User: Which surface does this 88-residue minibinder cover on its target, a bacterial SnoaL-like domain-containing protein?

Target: MSMENQKDITLQFNEAITNQDIDGLAVLMTDDHVFIDSANTEFRGKDKALQAWQGFFEAFPEYKNVFDQVEAKTDTVVILGHSICPSNKELDGPAIWTAKVEGDKLAEWRVYEDTSENRKKLGIAG

Starting binder: SEEERRRRRRFLRLLFFLFFQFAEIAEDAFPDPEERRRAFRELIRGTRRILKEYNRMRENGEDGEFLEDEADRFIQKMMELMEELRNR

A model of the two together, with the target as the first chain:
């Protein structure tokens, strides 16, 4: 699997988030898709993830993730960016995400706090 | 500030935690699809109300000291909301 394909799948995933495209997310997820939050809590299962995203989109329709830097490494795409939500600015803030792609689908979507420790761990300058 | 960025990150994490938790229990707790949708809408409404209250407090400078227990307080309020939804 090429690094460019991994980046492309990850960018499509984020476009689906921005467009609140539940069907698009479903096409892009493996059946055993896992979401891992910044406290390392794992939420496993494609159907559970889709239901959670549906609720999030209904609660916060202006939410989007802005990718500032995207770099594919051997088996992981590393993203530096930030979230915005104009109607709920308490959700604005920097973030680091990682994505693991299997075939043409996203197997893992993971959030990290944007700290100097996590930047060093993930190979991000600065 | 880095502290303000961490607070905003905690809210986002807790929101996903809440919606994933609801997804985990929803079919068992609310077997009727219409009842499940109503419960979900109530969860969304309650979530927006609590966040709106937090935003008002921040904008007015009324609570500068809730940071250390913010995650625990938020989770407690959301768990109370979920319990209220189960009891109707």
């Amino acid at each position: 699997m090429s690094m460019e394909n991994q980046k492309d799948i990850t960018l499509q995933f984020n476009e689906a988030i921005t467009n609140q495209d539940i069907d698009g997310l479903a096409v892009l997820m493996t059946d055993d898709h896992v979401f891992i939050d910044s406290a390392n809590t794992e939420f496993r299962g494609k159907d559970k993830a889709l239901q959670a995203w549906q609720g999030f989109f209904e609660a916060f329709p202006e939410y989007k993730n802005v990718f500032d830097q995207v770099e594919a490494k051997t088996d992981t795409v590393v993203i530096l960016g930030h979230s915005i939500c104009p109607s709920n600015k308490e959700l604005d803030g920097p973030a680091i995400w990682t994505a693991k792609v299997e075939g043409d689908k996203l197997a893992e979507w993971r959030v990290y706090e944007d700290t100097s420790e996590n930047r060093k761990k993930l190979g991000i300058a600065g | 500030s880095e502290e303000e960025r961490r607070r905003r990150r905690r809210f986002l994490r807790l929101l996903f935690f809440l919606f994933f938790q609801f997804a985990e229990i929803a079919e068992d707790a609310f077997p009727d699809p219409e009842e499940r949708r109503r419960a979900f809408r109530e969860l969304i409404r309650g979530t927006r109300r609590i966040l709106k209250e937090y935003n008002r407090m921040r904008e007015n400078g009324e609570d500068g000291e809730f940071l250390e227990d913010e995650a625990d307080r938020f989770i407690q309020k959301m768990m109370e909301l979920m319990e209220e939804l189960r009891n109707r």

Advisor: It covers a largely hydrophobic surface that includes target F35, F43, W53, F56, F60 and L91, bordered by charged residues such as D37, K48, E58 and E90. The binder's first helix makes most of the contacts, and its second helix adds others around target G55 to F60. All structures and binding outcomes here are computed predictions, not measurements.

User: In the first trial, with L to M at position 15, does the binder become less sticky toward the target?

Advisor: No, it is predicted to be about equally sticky, so the starting design remains the baseline. In the first helix, L15 rests against target F56, F60 and L91, while methionine keeps only F60. Another hydrophobic side chain seems acceptable here despite the reduced contact.

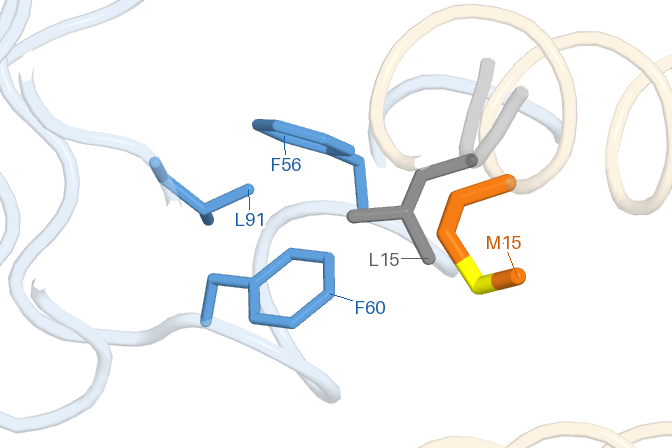
L to M at position 15, with the old side chain gray, the new one orange and target F56, F60 and L91 blue. In every panel, a dashed line is a polar contact in that particular model; the description keeps to bonds found in a majority of the models.

User: Would F to E at position 20 be a step backward?

Advisor: Yes, predicted binding worsens greatly, and the mutation is dropped. F20, in the first helix, nestles among target F35, F43, K48, A49 and A52. The variant cannot be placed reliably, so its contacts are unknown, but burying a charge in this mostly nonpolar pocket is probably costly.

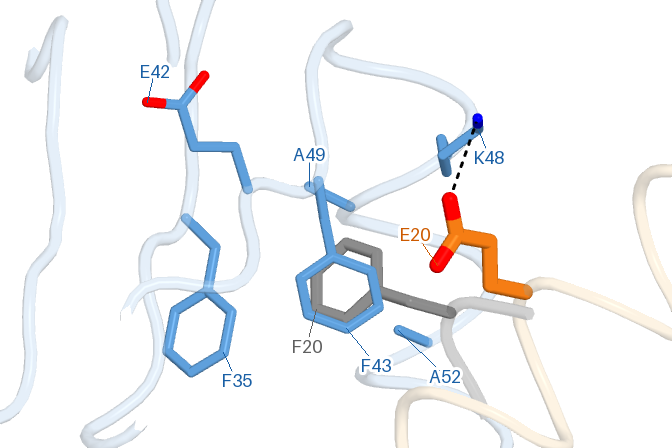
F to E at position 20, with target F35, F43, K48, A49 and A52.

User: Is R to D at position 13, with R to Q at position 41, likely to hurt the interaction?

Advisor: No, it is predicted to help, and this variant becomes the baseline. In the first helix, R13 lies against target D37 and A39. Aspartate hydrogen-bonds to the side chain and backbone of target S38, although it sits near the like charge of D37. In the second helix, Q41 hydrogen-bonds to target E58, where arginine has no stable contact. Either mutation, or both, could account for the gain.

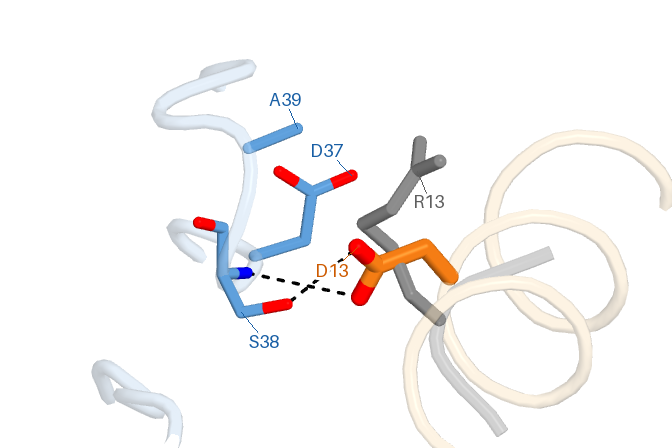
R to D at position 13, with target D37, S38 and A39.

User: Explain whether F to I at position 19, plus R to N at position 37, gains or loses affinity against the baseline.

Advisor: It loses predicted affinity, so neither is kept. F19, in the first helix, covers target A52, G55 and F56, and isoleucine misses G55. Position 37, in the second helix, has no lasting contact either way. A flat ring may fit better over glycine, though the mutations are not separated and binder R8 also loses contacts.

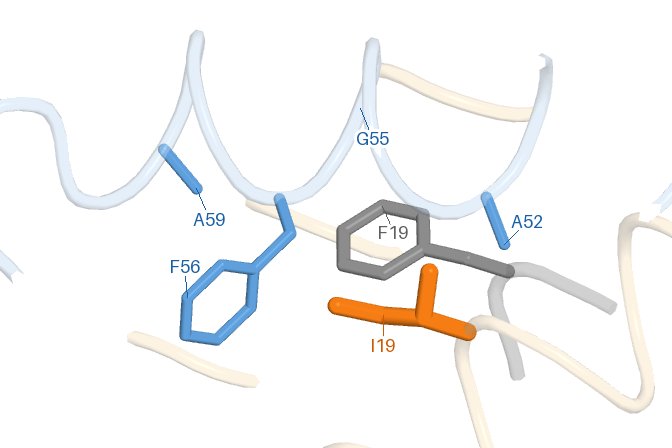
F to I at position 19, with target A52, G55, F56 and A59.

User: Is the variant with R to M at position 8 predicted to bind more strongly?

Advisor: No, predicted binding is comparable, and the baseline stands. R8, early in the first helix, lies along target E90 to G93 and hydrogen-bonds to S83 and the backbone from L91 to P94. Methionine loses those bonds but still touches L91, D92 and G93, suggesting that fit matters more here than charge.

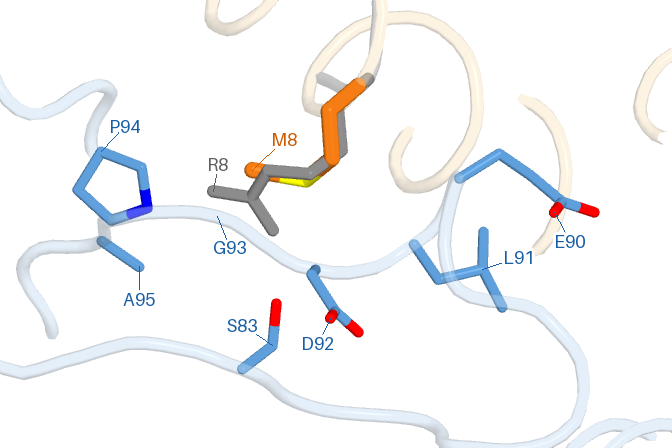
R to M at position 8, with target S83 and E90 to A95.

User: What's the binding verdict on F to N at position 17 with A to L at position 23?

Advisor: Unfavorable: weaker predicted binding, so both first-helix mutations are discarded. N17 still meets target F43, but without an aromatic ring. L23 touches target Q51 and A52, whereas alanine touches K48 and Q51. Binder R8 also loses its hold on target S83 and L91. The lost ring or the added bulk could be responsible.

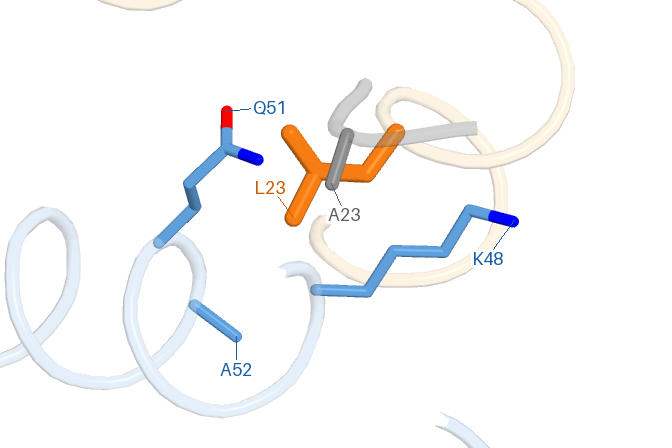
A to L at position 23, with target K48, Q51 and A52.

User: With R to W at position 8, does the binder become less sticky?

Advisor: Yes, it is modelled as less sticky, so arginine stays. Tryptophan touches only target E90, giving up the hydrogen bonds and the contacts along L91 to G93. Since methionine does without those bonds, losing touch with that stretch is the likelier cause.

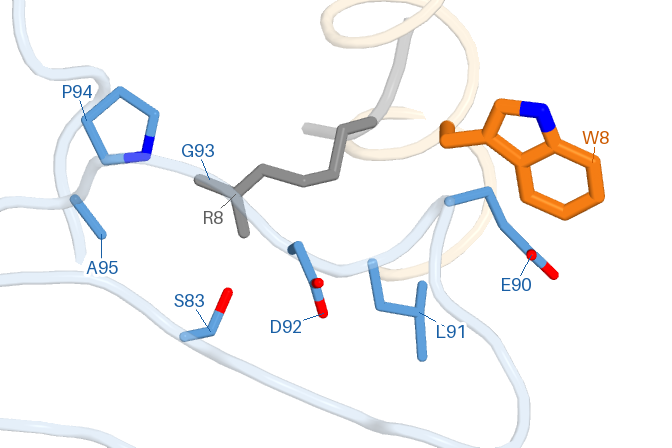
R to W at position 8, with target S83 and E90 to A95.

User: Would R to Y at position 6, together with F to V at position 20, be a step backward?

Advisor: Yes, computed binding worsens, and the baseline is unchanged. R6, in the first helix, only grazes target E113, and tyrosine finds no stable partner. V20 retains just target F43 from the pocket that phenylalanine fills. An underfilled pocket is the plausible cause, though this trial does not isolate it.

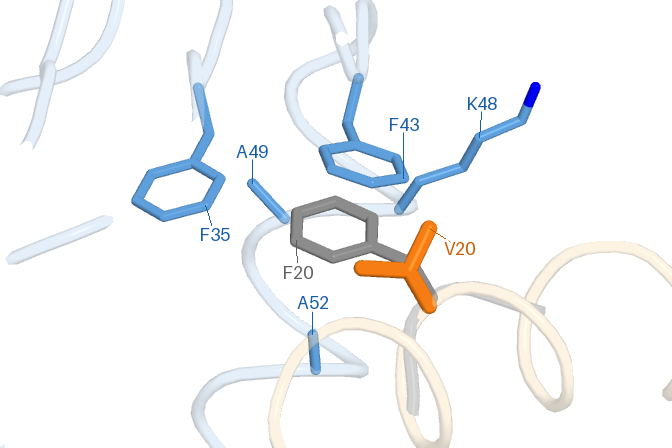
F to V at position 20, with target F35, F43, K48, A49 and A52.

User: Is L to K at position 15 likely to hurt the interaction?

Advisor: Yes, it is predicted to hurt, so leucine stays. In this baseline L15 touches target F56 and F60, while lysine touches F56 and L91. A new salt bridge from binder R9 to target E113 does not rescue the variant. With methionine tolerated earlier, the problem is probably a charge among nonpolar neighbors.

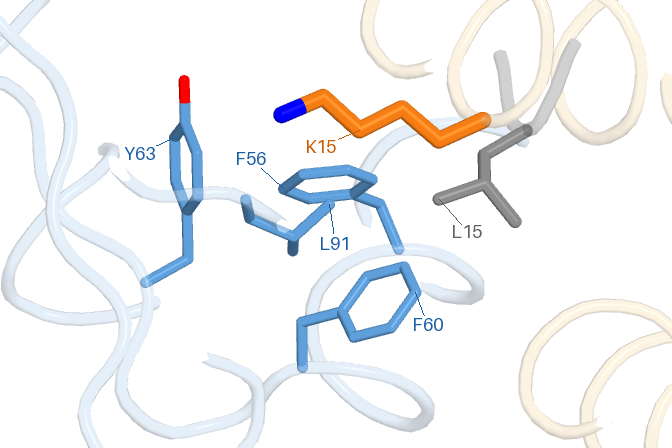
L to K at position 15, with target F56, F60, Y63 and L91.

User: Explain whether R to K at position 9 gains or loses affinity.

Advisor: Neither; predicted affinity is conserved, and the baseline holds. At this first-helix position, both long, positive side chains reach target S38 and E113. A few contacts disappear elsewhere at no evident cost.

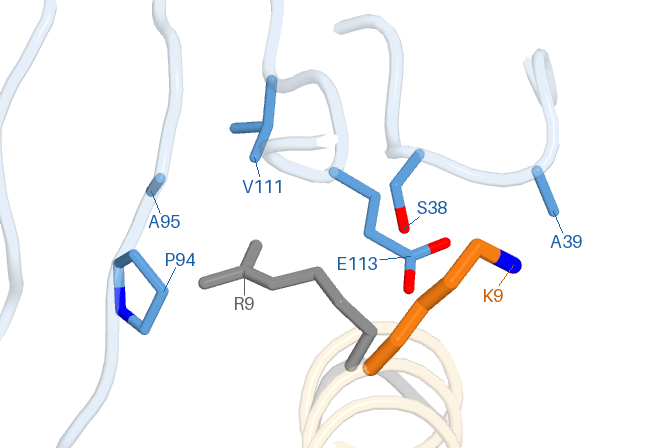
R to K at position 9, with target S38, V111 and E113.

User: Is the variant with F to Y at position 20 predicted to bind more strongly?

Advisor: No, it appears comparable in the prediction and is not adopted. Tyrosine keeps target F43, K48, A49 and A52, loses F35 and adds a hydrogen bond to the R44 backbone. The pocket seems to accept another aromatic ring, with no net benefit from the hydroxyl.

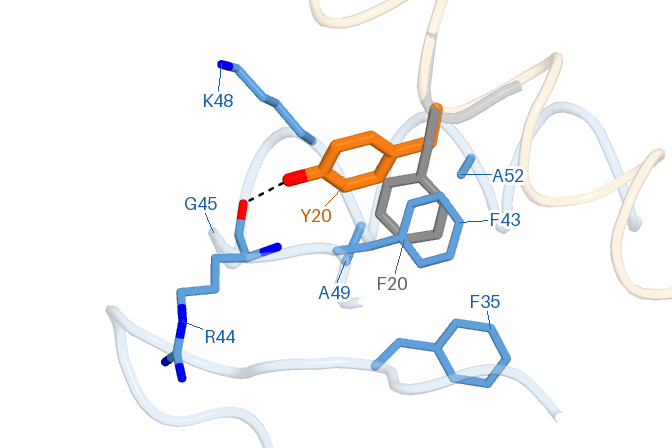
F to Y at position 20, with target F35, F43, R44, K48, A49 and A52.

User: What's the binding verdict on R to H at position 8?

Advisor: Favorable: stronger predicted binding, and H8 joins the baseline. Histidine sits against target L91 through P94, retaining only the P94 backbone bond from arginine's hydrogen-bond network. Binder L12 also gains contact with target Y63, and binder L15 with target L91. The compact ring may let the helix settle more snugly.

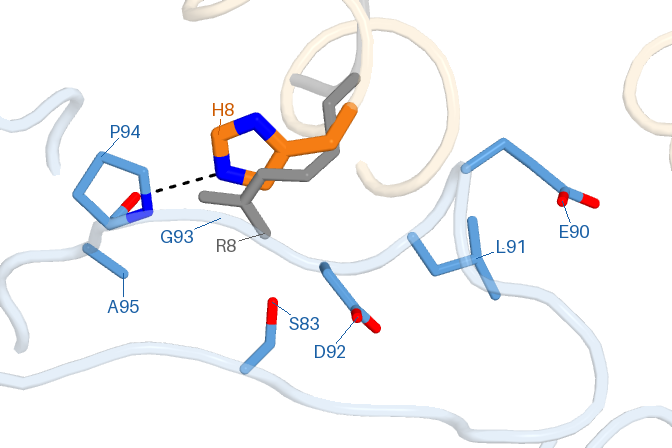
R to H at position 8, with target S83 and E90 to A95.

User: With H to L at position 8 and I to N at position 44, does the binder become less sticky?

Advisor: Yes, it is predicted to be far less sticky, and both are dropped. Leucine leaves target L91 through P94 and touches only E90. In the second helix, I44 rests on target E58 and A59; asparagine hydrogen-bonds to E58 but loses A59. The shift at position 8 resembles that of tryptophan, but either mutation may contribute.

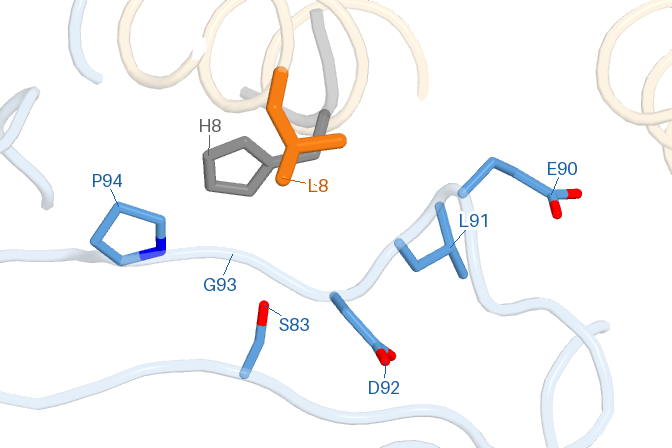
H to L at position 8, with target S83 and E90 to P94.

User: Would F to L at position 20 be a step backward?

Advisor: Yes, modelled binding worsens sharply, so phenylalanine stays. Leucine keeps target F35, F43 and A52 but misses K48 and A49, and binder H8 slips off target G93 and P94. Hydrophobicity alone seems insufficient for this pocket.

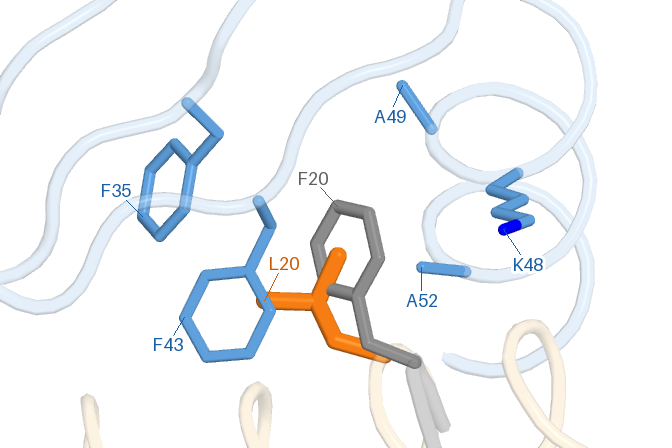
F to L at position 20, with target F35, F43, K48, A49 and A52.

User: Is R to F at position 9 likely to hurt the interaction?

Advisor: No, the interaction is expected to stay about the same, and the baseline keeps arginine. R9 now touches target S38 and V111, and phenylalanine adds Y112 and E113. Contacts elsewhere are both gained and lost, so the wider footprint may simply be offset.

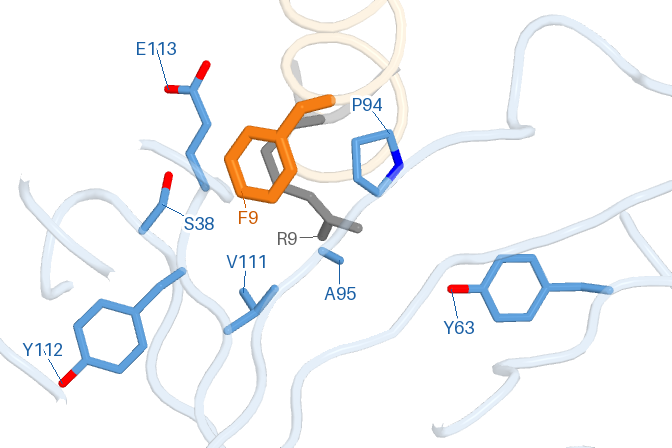
R to F at position 9, with target S38, V111, Y112 and E113.

User: Explain whether E to D at position 24 gains or loses affinity.

Advisor: Neither; computed affinity is conserved, and glutamate stays. Either acid at this first-helix position forms a salt bridge with target K48, so the shorter one apparently reaches far enough.

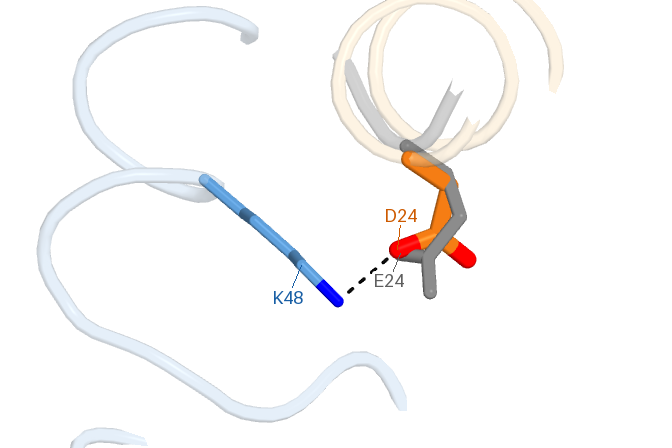
E to D at position 24, with target K48.

User: Is the variant with F to K at position 40 predicted to bind more strongly?

Advisor: Yes, it is predicted to bind more strongly and becomes the baseline. F40, in the second helix, rests on target G55, while lysine only brushes Q54, G55 and E58. Binder F19 gains target A59, and binder E24 loses its salt bridge with target K48. Lysine may suit this polar, acidic edge, but the contacts do not clearly explain the gain.

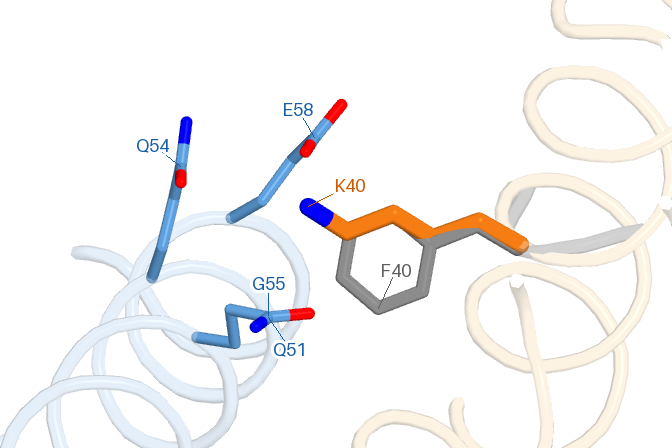
F to K at position 40, with target Q51, Q54, G55 and E58.

User: What's the binding verdict on F to M at position 20?

Advisor: Unfavorable: weaker predicted binding, so the baseline stands. Methionine keeps target F43, A49 and A52 but loses F35 and K48, and binder H8 loses target P94. A flexible chain seems a poor substitute for the broad ring.

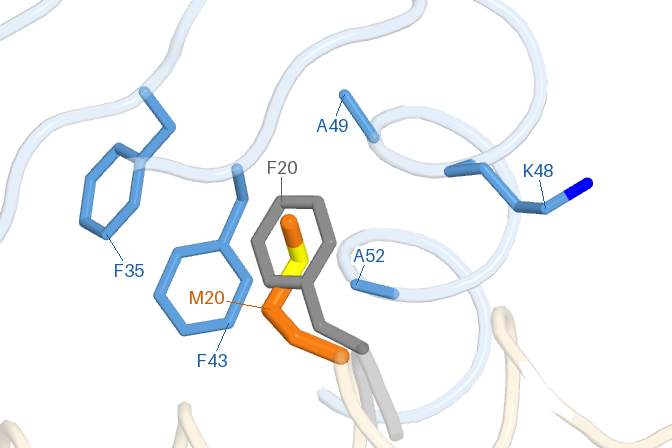
F to M at position 20, with target F35, F43, K48, A49 and A52.

User: Which design is best overall?

Advisor: The best carries R to H at position 8, R to D at position 13, F to K at position 40 and R to Q at position 41. It is predicted to bind far better than the start, with a confidently modelled interface.

Final binder: SEEERRRHRRFLDLLFFLFFQFAEIAEDAFPDPEERRRAKQELIRGTRRILKEYNRMRENGEDGEFLEDEADRFIQKMMELMEELRNR

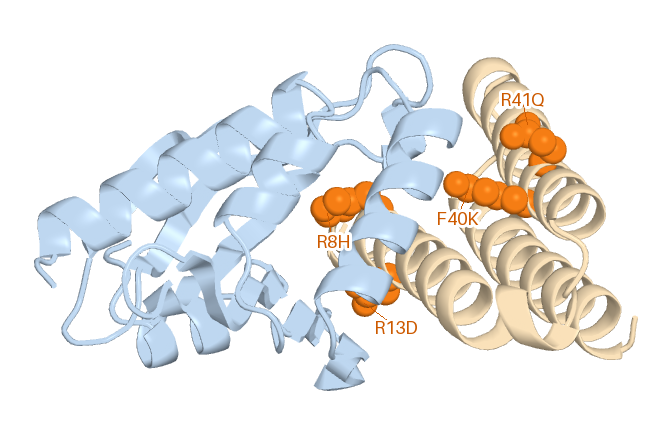
The final complex, with the target pale blue, the binder pale orange and side chains that differ from the start as orange spheres.

User: What does this target want from a binder?

Advisor: The predictions favor a hydrophobic helix face, with binder L12, L15, F16, F17, F19 and F20 covering the target's aromatic patch. Position 20 prefers an aromatic ring, F or Y, over L, M or E. Position 15 accepts L or M but disfavors K. Keeping F17, F19, A23 and I44 looks prudent, though that evidence comes from paired mutations.

At binder position 8, the predictions favor a side chain that lies along target L91 to G93, with histidine the best of those tried; variants that touch only E90 from there fare worse. Around the rim, they favor polar binder residues: K40, and the pair D13 and Q41, which hydrogen-bond to target S38 and E58. Binder positions 9 and 24 tolerate the substitutions tried. The main things to avoid are charge in the hydrophobic center, loss of the ring at position 20 and tryptophan at position 8.